Engineer: The target is the C-terminal domain of probable glutathione transferase omega-2 from Caenorhabditis briggsae.

Its sequence is: DPYEKVQQKLLLERLAAVAPAFYAAAQAANNPEGRDEKYAALVKAFEDAEKLLTGDFFSGKAKPGFADYLIFPNYQRVFWLSHILPNSPFSSESFPGPNFPKLAKWYRTLDSIPEVAAASQPTEMGVGF

The starting design, a 93-residue minibinder, is: SLSFSEEEKELMKFAEEIAKKDEKAKKFFDYLMALIKALREGKSPEEVKKIYDELINFEFVMAIVQHLNNAQMRTLVRIMKKLLAAVKEKLSQ

Structure prediction before any mutation:
Amino acid sequence: DPYEKVQQKLLLERLAAVAPAFYAAAQAANNPEGRDEKYAALVKAFEDAEKLLTGDFFSGKAKPGFADYLIFPNYQRVFWLSHILPNSPFSSESFPGPNFPKLAKWYRTLDSIPEVAAASQPTEMGVGF
Amino acid sequence: SLSFSEEEKELMKFAEEIAKKDEKAKKFFDYLMALIKALREGKSPEEVKKIYDELINFEFVMAIVQHLNNAQMRTLVRIMKKLLAAVKEKLSQ
């Protein structure tokens, strides 16, 4: 279905936006003049992901799929750096925070799967882990 | 008072190895060791704050983080949380 293929591509592109927003925000962390703008852009990427998460996983199924595994390491890095970034806009206790309840559950669920983001690159999960 | 687990000490050794190959990672490692020393020696709040602010410089932090697996990243977070808590306590005096 061409419509579904286009929507899947758009989903992946939107979910992938967190990575460049993260690096821009982290690069600006010790520069107050530009920091608020970059932090706001990173928050926007999380808001978009929250809206795109319509079920328990980005796969749309009862188990995580390719999109979940592909994007999770980017969110994991944001979570962990939020403990050391000055004036982080995210809650490390309920990451990403109370305004992102679906992503918070999603993050905790994926984080509870042993070695998901740290595993060697198994063929059935694709490359890039 | 400021103490680290074996896992945390192993991460510091790993960071030291990265520091041998990367100038920004060396800055992170050197500031990390300097902060720990300053806290243990009871240096002034001003000196402790200055070292901490340099330690959390984004480019120095990222020079280490880019080499860490997820378990190592969690260990780094525990270390940094301990240091932040110690810095905050020092500044409140």

What is the site like?

Analyst: It is a mostly helical surface with adjoining loops, mixing aromatic, aliphatic and polar side chains. The starting design has no reliable placement on it. However plausible they sound, all the structures and binding effects here are computed, not measured.

Engineer: What does Ile56→Gln/Phe58→Asp/Val77→Gly do for the binder?

Analyst: It is disfavored by the calculation. Hydrophobic side chains are removed from helices 3, 4 and 5, but neither design docks convincingly, so contacts cannot explain the result.

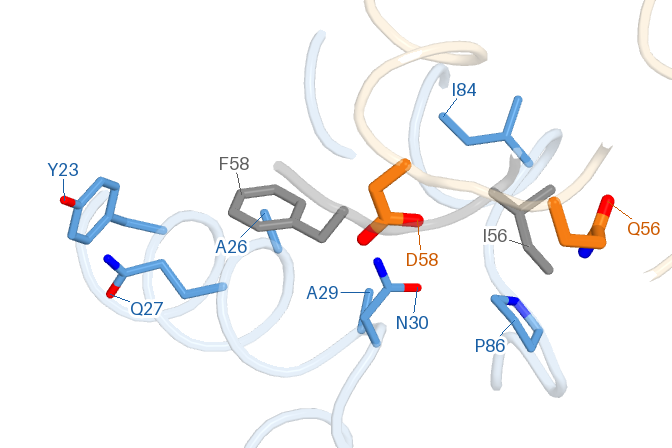
Phe58→Asp and Ile56→Gln, with old side chains gray, new ones orange, and target residues including Ala26, Ile84 and Pro86 blue. Each close-up shows one of several predicted models, with close polar atoms joined by dashes; the text counts only contacts that most of the models share.

Engineer: And Ile56→Pro/Val65→Trp/Leu68→Lys?

Analyst: That is predicted to be deleterious, and the placement stays uncertain. Proline may strain helix 3, though its effect cannot be separated from the added bulk in helix 4 or the new charge in the following loop.

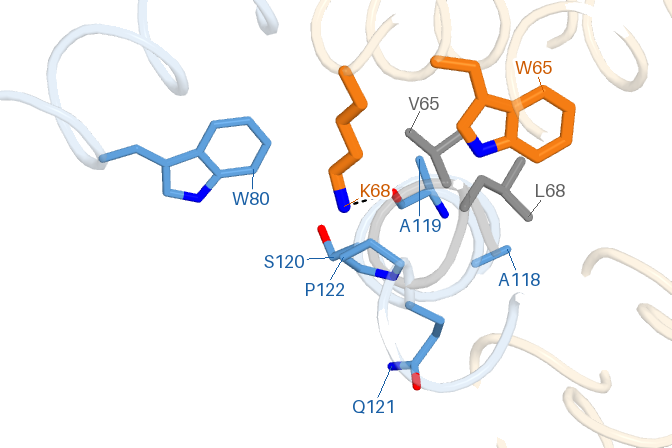
Leu68→Lys and Val65→Trp near target Trp80 and Pro122, with the old binder overlaid on the new pose.

Engineer: What about Phe58→Asn/Asn70→Phe?

Analyst: The calculation disfavors it. In effect an aromatic ring moves from helix 4 to helix 5, still with no dependable interface to interpret. The starting sequence remains the working design.

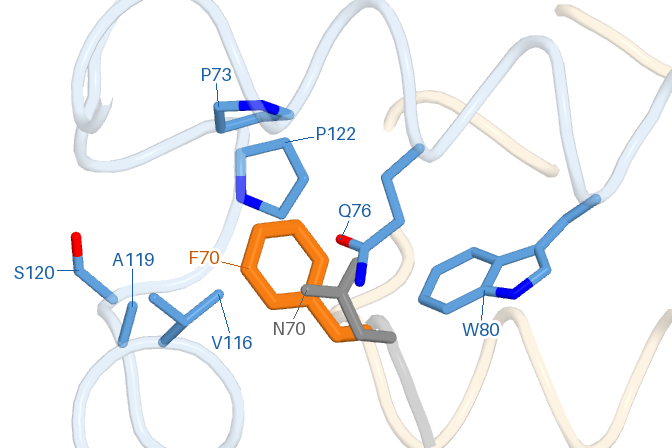
Asn70→Phe beside target Pro73, Gln76 and Trp80.

Engineer: How does Phe29→Leu/Glu89→Lys fare?

Analyst: It is predicted to be beneficial and becomes the working design. The binder now has a defined placement, yet neither Leu29 in helix 2 nor Lys89 in helix 5 consistently touches the target. The effect may be indirect, through internal packing or overall charge, and neither change can be credited alone.

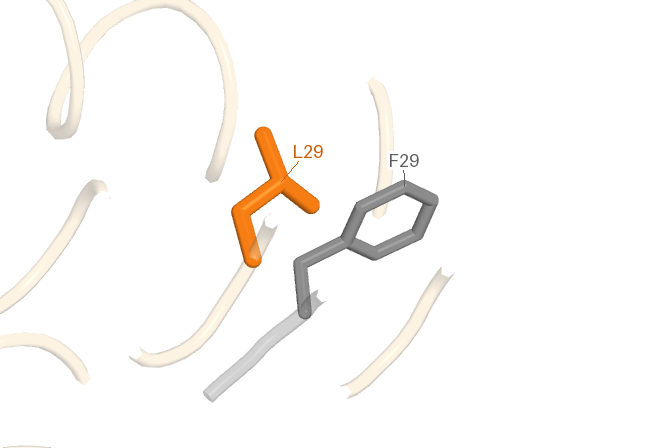
Phe29→Leu, with no target residue near enough to draw.

Engineer: What happens with Phe58→Leu/Met62→Leu/Asn70→Val?

Analyst: This variant is disfavored. In the working design, Phe58 rests against target Ala26, Gln27 and Leu85, and Met62 against target Tyr23 and Leu81. Binder Asn70 hydrogen-bonds to target Gln76 and Ser120 and touches Trp80. The variant loses its reliable placement, perhaps because valine cannot form those side-chain bonds, or because the leucines fit less well.

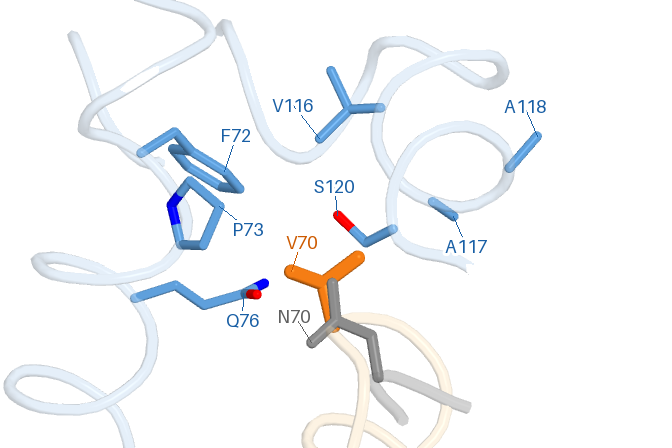
Asn70→Val near target Pro73, Gln76 and Ser120.

Engineer: And Ile56→His/Ala71→Pro?

Analyst: It is predicted to be deleterious. Binder Ile56 lies against target Pro86, whereas histidine meets target Ile84 and hydrogen-bonds to its backbone. Meanwhile binder Phe58 and Val61 lose target Leu85, and Val77 loses target Ile84, which may outweigh the new bond. Position 71 has no lasting contact either way, but proline could disturb helix 5.

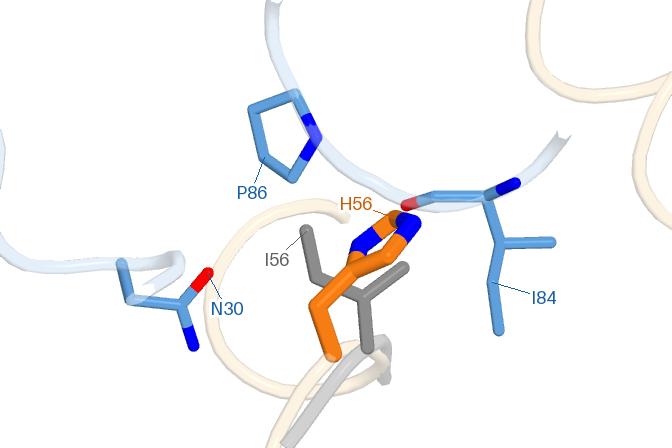
Ile56→His near target Ile84 and Pro86, with the old binder overlaid on the new pose.

Engineer: What of Val61→Leu/His67→Met/Met73→Pro?

Analyst: The calculation disfavors it. Before the changes, Val61 touches target Ile84 and Leu85, Met73 covers target Trp80 and Leu81, and His67 has no regular partner. Afterward the docking is uncertain. Proline is a plausible cause, since it removes a long hydrophobic side chain and can distort a helix.

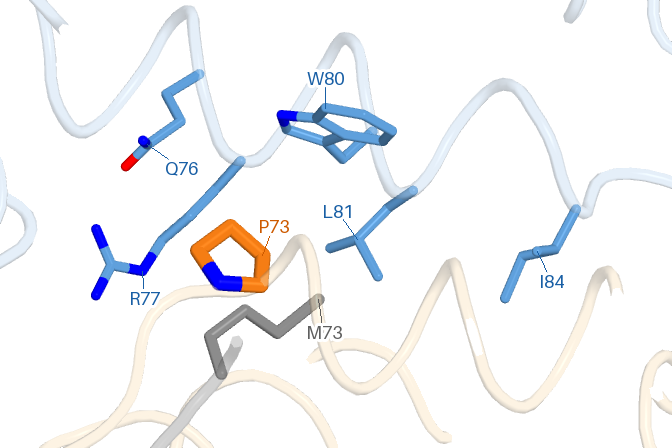
Met73→Pro beside target Arg77, Trp80 and Leu81.

Engineer: How about Gln66→Asp/Ala71→Lys/Arg78→Lys?

Analyst: It is favored by the calculation, and all three changes enter the working design. Gln66 in helix 4 has no steady partner, but aspartate forms a salt bridge with target Arg77. Binder Val77 also gains target His83, while the backbone of binder Leu68 loses its hydrogen bond to target Arg77. Positions 71 and 78 make no persistent contact before or after. The charge pairing may explain the gain, but it is not isolated.

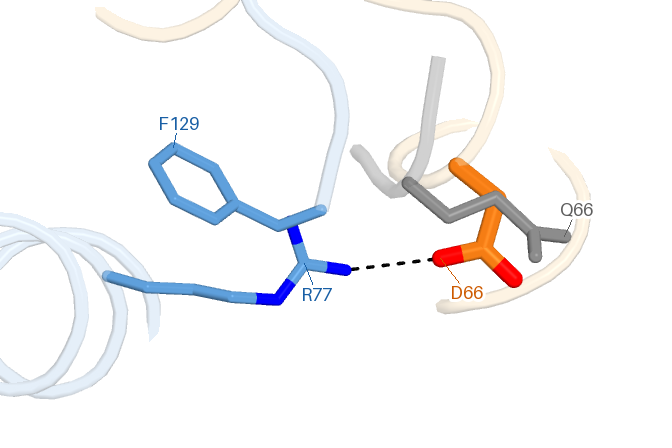
Gln66→Asp with target Arg77 and Phe129.

Engineer: What follows from Ile56→Val/Lys71→Gly/Leu76→Gln?

Analyst: That is predicted to be strongly deleterious. Ile56 on target Pro86 is shortened, Leu76 on target Ile84 turns polar, and no trustworthy pose remains. Lys71 has no contact to lose, although glycine could loosen helix 5.

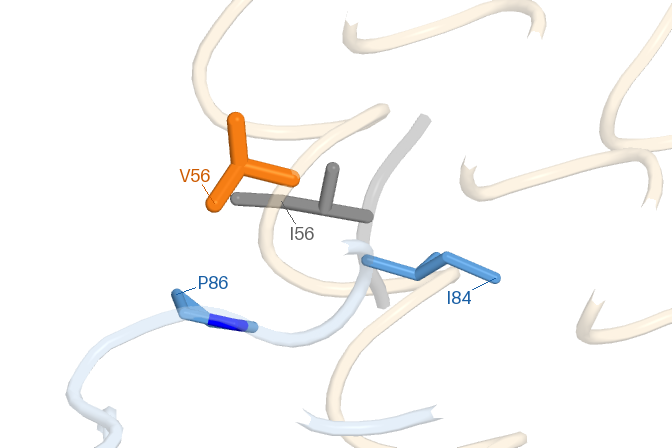
Ile56→Val near target Ile84 and Pro86, with the variant overlaid on the earlier pose.

Engineer: And Asn69→Leu/Arg74→Lys?

Analyst: The pair is disfavored. Loop residue 69 only grazes target Pro122, plus Gln121 as leucine, and either side chain at 74 lies against target Trp80. The binder shifts, however: Phe58 trades target Tyr23 and Gln27 for Ala29 and Ile84, and Val61 loses target Ile84. These mixed contacts offer no clear explanation.

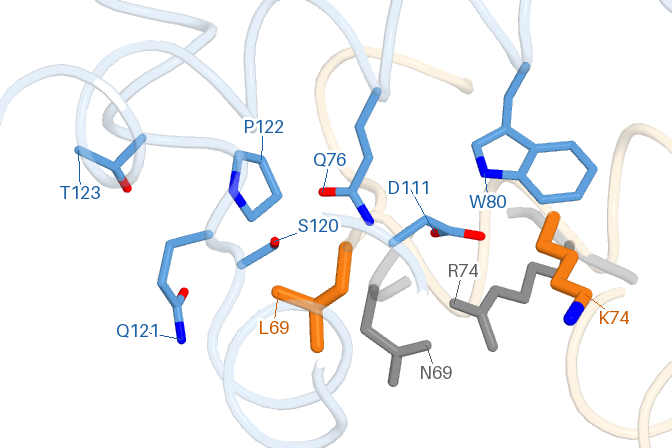
Arg74→Lys and Asn69→Leu near target Trp80, Asp111 and Pro122.

Engineer: What does Phe58→Thr/Asp66→Ala do?

Analyst: The calculation strongly disfavors it. Phe58 spans target Tyr23, Ala26, Gln27 and Leu85, while threonine, in a shifted pose, meets only target Ser88. Alanine gives up the salt bridge to target Arg77, and binder Leu76 and Val77 leave target Ile84. Losing the broad ring and losing the charge could both contribute.

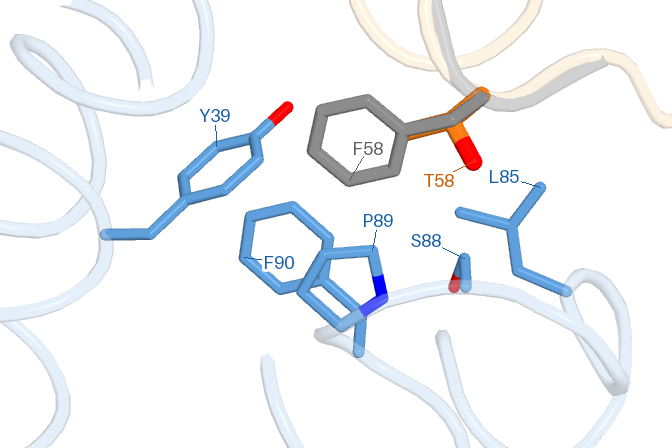
Phe58→Thr near target Leu85 and Ser88, with the old binder overlaid on the new pose.

Engineer: How does Lys71→Met/Gln72→Met/Met80→Gly compare?

Analyst: It is predicted to be highly deleterious. Of these helix 5 residues, only Met80 steadily touches the target, at Ile84, and the variant cannot be placed with confidence. Glycine plausibly costs both that packing and some helix stability.

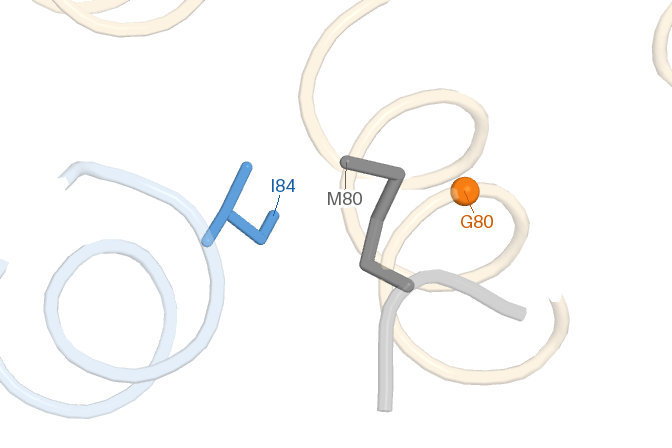
Met80→Gly beside target Ile84, with the variant overlaid on the earlier pose.

Engineer: And Phe58→Met/Met62→Ser/Met80→Arg?

Analyst: It is heavily disfavored. Met58 keeps only target Ala26 from the ring's contacts, and Ser62 loses methionine's contact with target Leu81. Arg80 stays on target Ile84 and adds a hydrogen bond to its backbone, and in the shifted pose binder Arg74 pairs with target Asp111. These polar gains apparently cannot replace the lost hydrophobic packing.

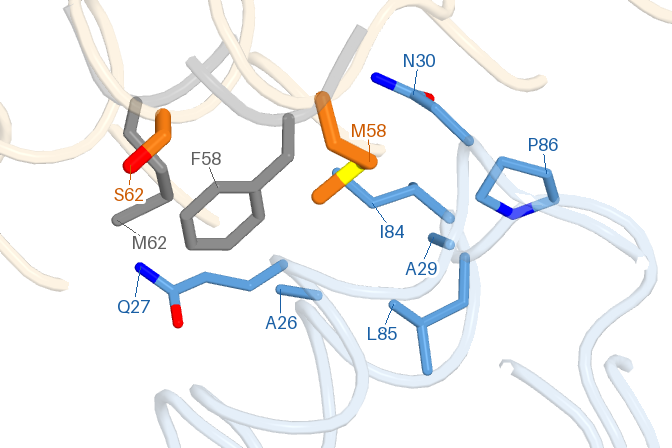
Phe58→Met and Met62→Ser near target Ala26, Gln27 and Leu85.

Engineer: What about Ile56→Glu/Val65→Ser?

Analyst: It is strongly favored by the calculation and becomes the working design. Glu56 keeps isoleucine's contact with target Pro86. Where Val65 leans on target Leu81, Ser65 hydrogen-bonds through its own backbone to target Arg77. The binder shifts: its Asn57 and the backbone of its Phe58 bond to target Asn30, and Phe58 gains target Ala29 while leaving Tyr23 and Gln27. Binder Val61 loses target Ile84. The smaller serine may permit this reseating, but either change could be responsible.

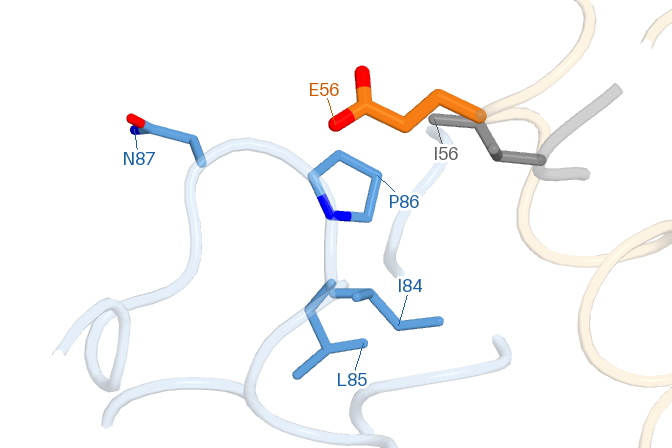
Ile56→Glu near target Ile84, Pro86 and Asn87.

Engineer: What happens with His67→Ala/Lys71→Ile/Ser92→Ala?

Analyst: That is predicted to be strongly deleterious. None of the three binder residues has a steady target partner, yet the placement becomes unreliable. The contacts do not explain it.

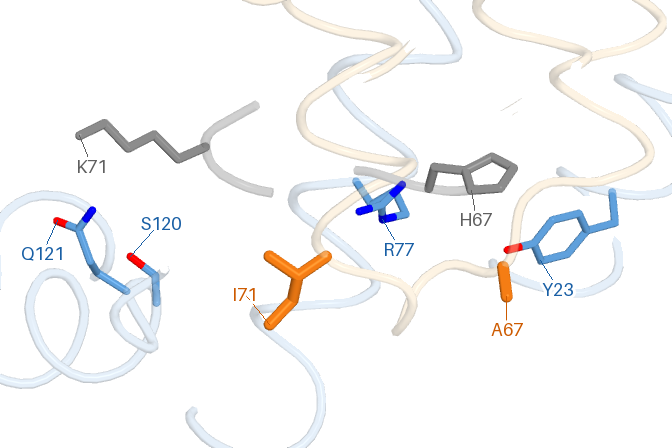
Lys71→Ile and His67→Ala near target Tyr23, Arg77 and Gln121, with the variant overlaid on the earlier pose.

Engineer: And Met62→Tyr/Lys81→Arg?

Analyst: The calculation disfavors it by a wide margin. Met62 nestles among target Phe22, Tyr23, Ala26 and Leu81, whereas tyrosine keeps only Phe22. Lys81 lies against target His83 and hydrogen-bonds to it and to the backbone of target Ser92. Arginine retains just the His83 bond and adds a salt bridge to target Glu93. Binder Met73 also loses target Arg77, and Lys78 loses target Trp80. A rigid ring may fit poorly where methionine can bend, though arginine could share the blame.

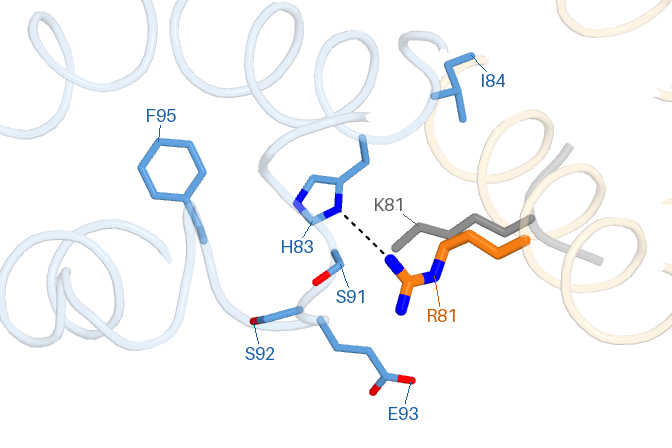
Lys81→Arg near target His83, Ser92 and Glu93.

Engineer: Which design comes out best overall?

Analyst: The one carrying Phe29→Leu/Ile56→Glu/Val65→Ser/Gln66→Asp/Ala71→Lys/Arg78→Lys/Glu89→Lys. It is strongly favored over the start and has a confidently predicted interface.

Its sequence is: SLSFSEEEKELMKFAEEIAKKDEKAKKFLDYLMALIKALREGKSPEEVKKIYDELENFEFVMAISDHLNNKQMRTLVKIMKKLLAAVKKKLSQ

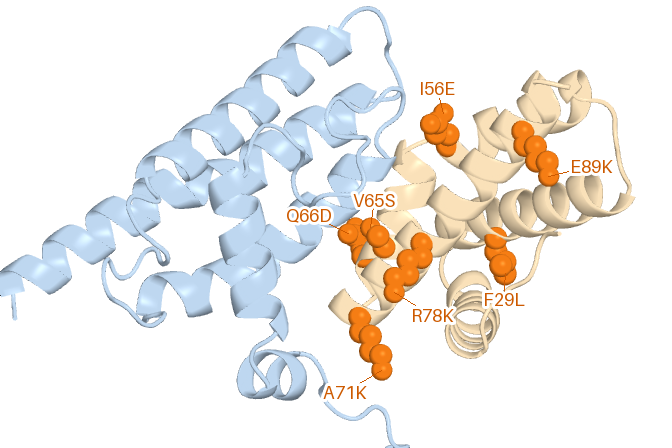
The whole final complex, with the target pale blue, the binder pale orange, and side chains that differ from the start as orange spheres.

Engineer: So what does this target want from a binder?

Analyst: The predictions favor a hydrophobic center supplied by two helices. In helix 4, that means an aromatic Phe58 reaching from target Phe22, Ala26 and Ala29 to Ile84, Leu85 and Pro86, with a flexible Met62 alongside. In helix 5, nonpolar Met73, Val77 and Met80 together cover target Trp80, Leu81 and Ile84, while the long side chains of Arg74 and Lys78 also lie against that tryptophan.

Around this center they favor polar partners: Asn57 for target Asn30, Asn70 for target Gln76, Arg77 and the Pro73 backbone, Arg74 for target Asp111, and Lys81 for target His83. Glu56 on target Pro86 and a small Ser65 are favored as a pair. In the final model, target Arg77 bonds to the backbones of binder Ser65 and Leu68, and its earlier salt bridge with Asp66 is no longer among the contacts.

The predictions argue against shrinking the binder's Phe58, replacing Met62, putting proline or glycine in helix 5, or trading packing for a new polar bond. Because every variant combines changes, these preferences for individual residues remain inferences.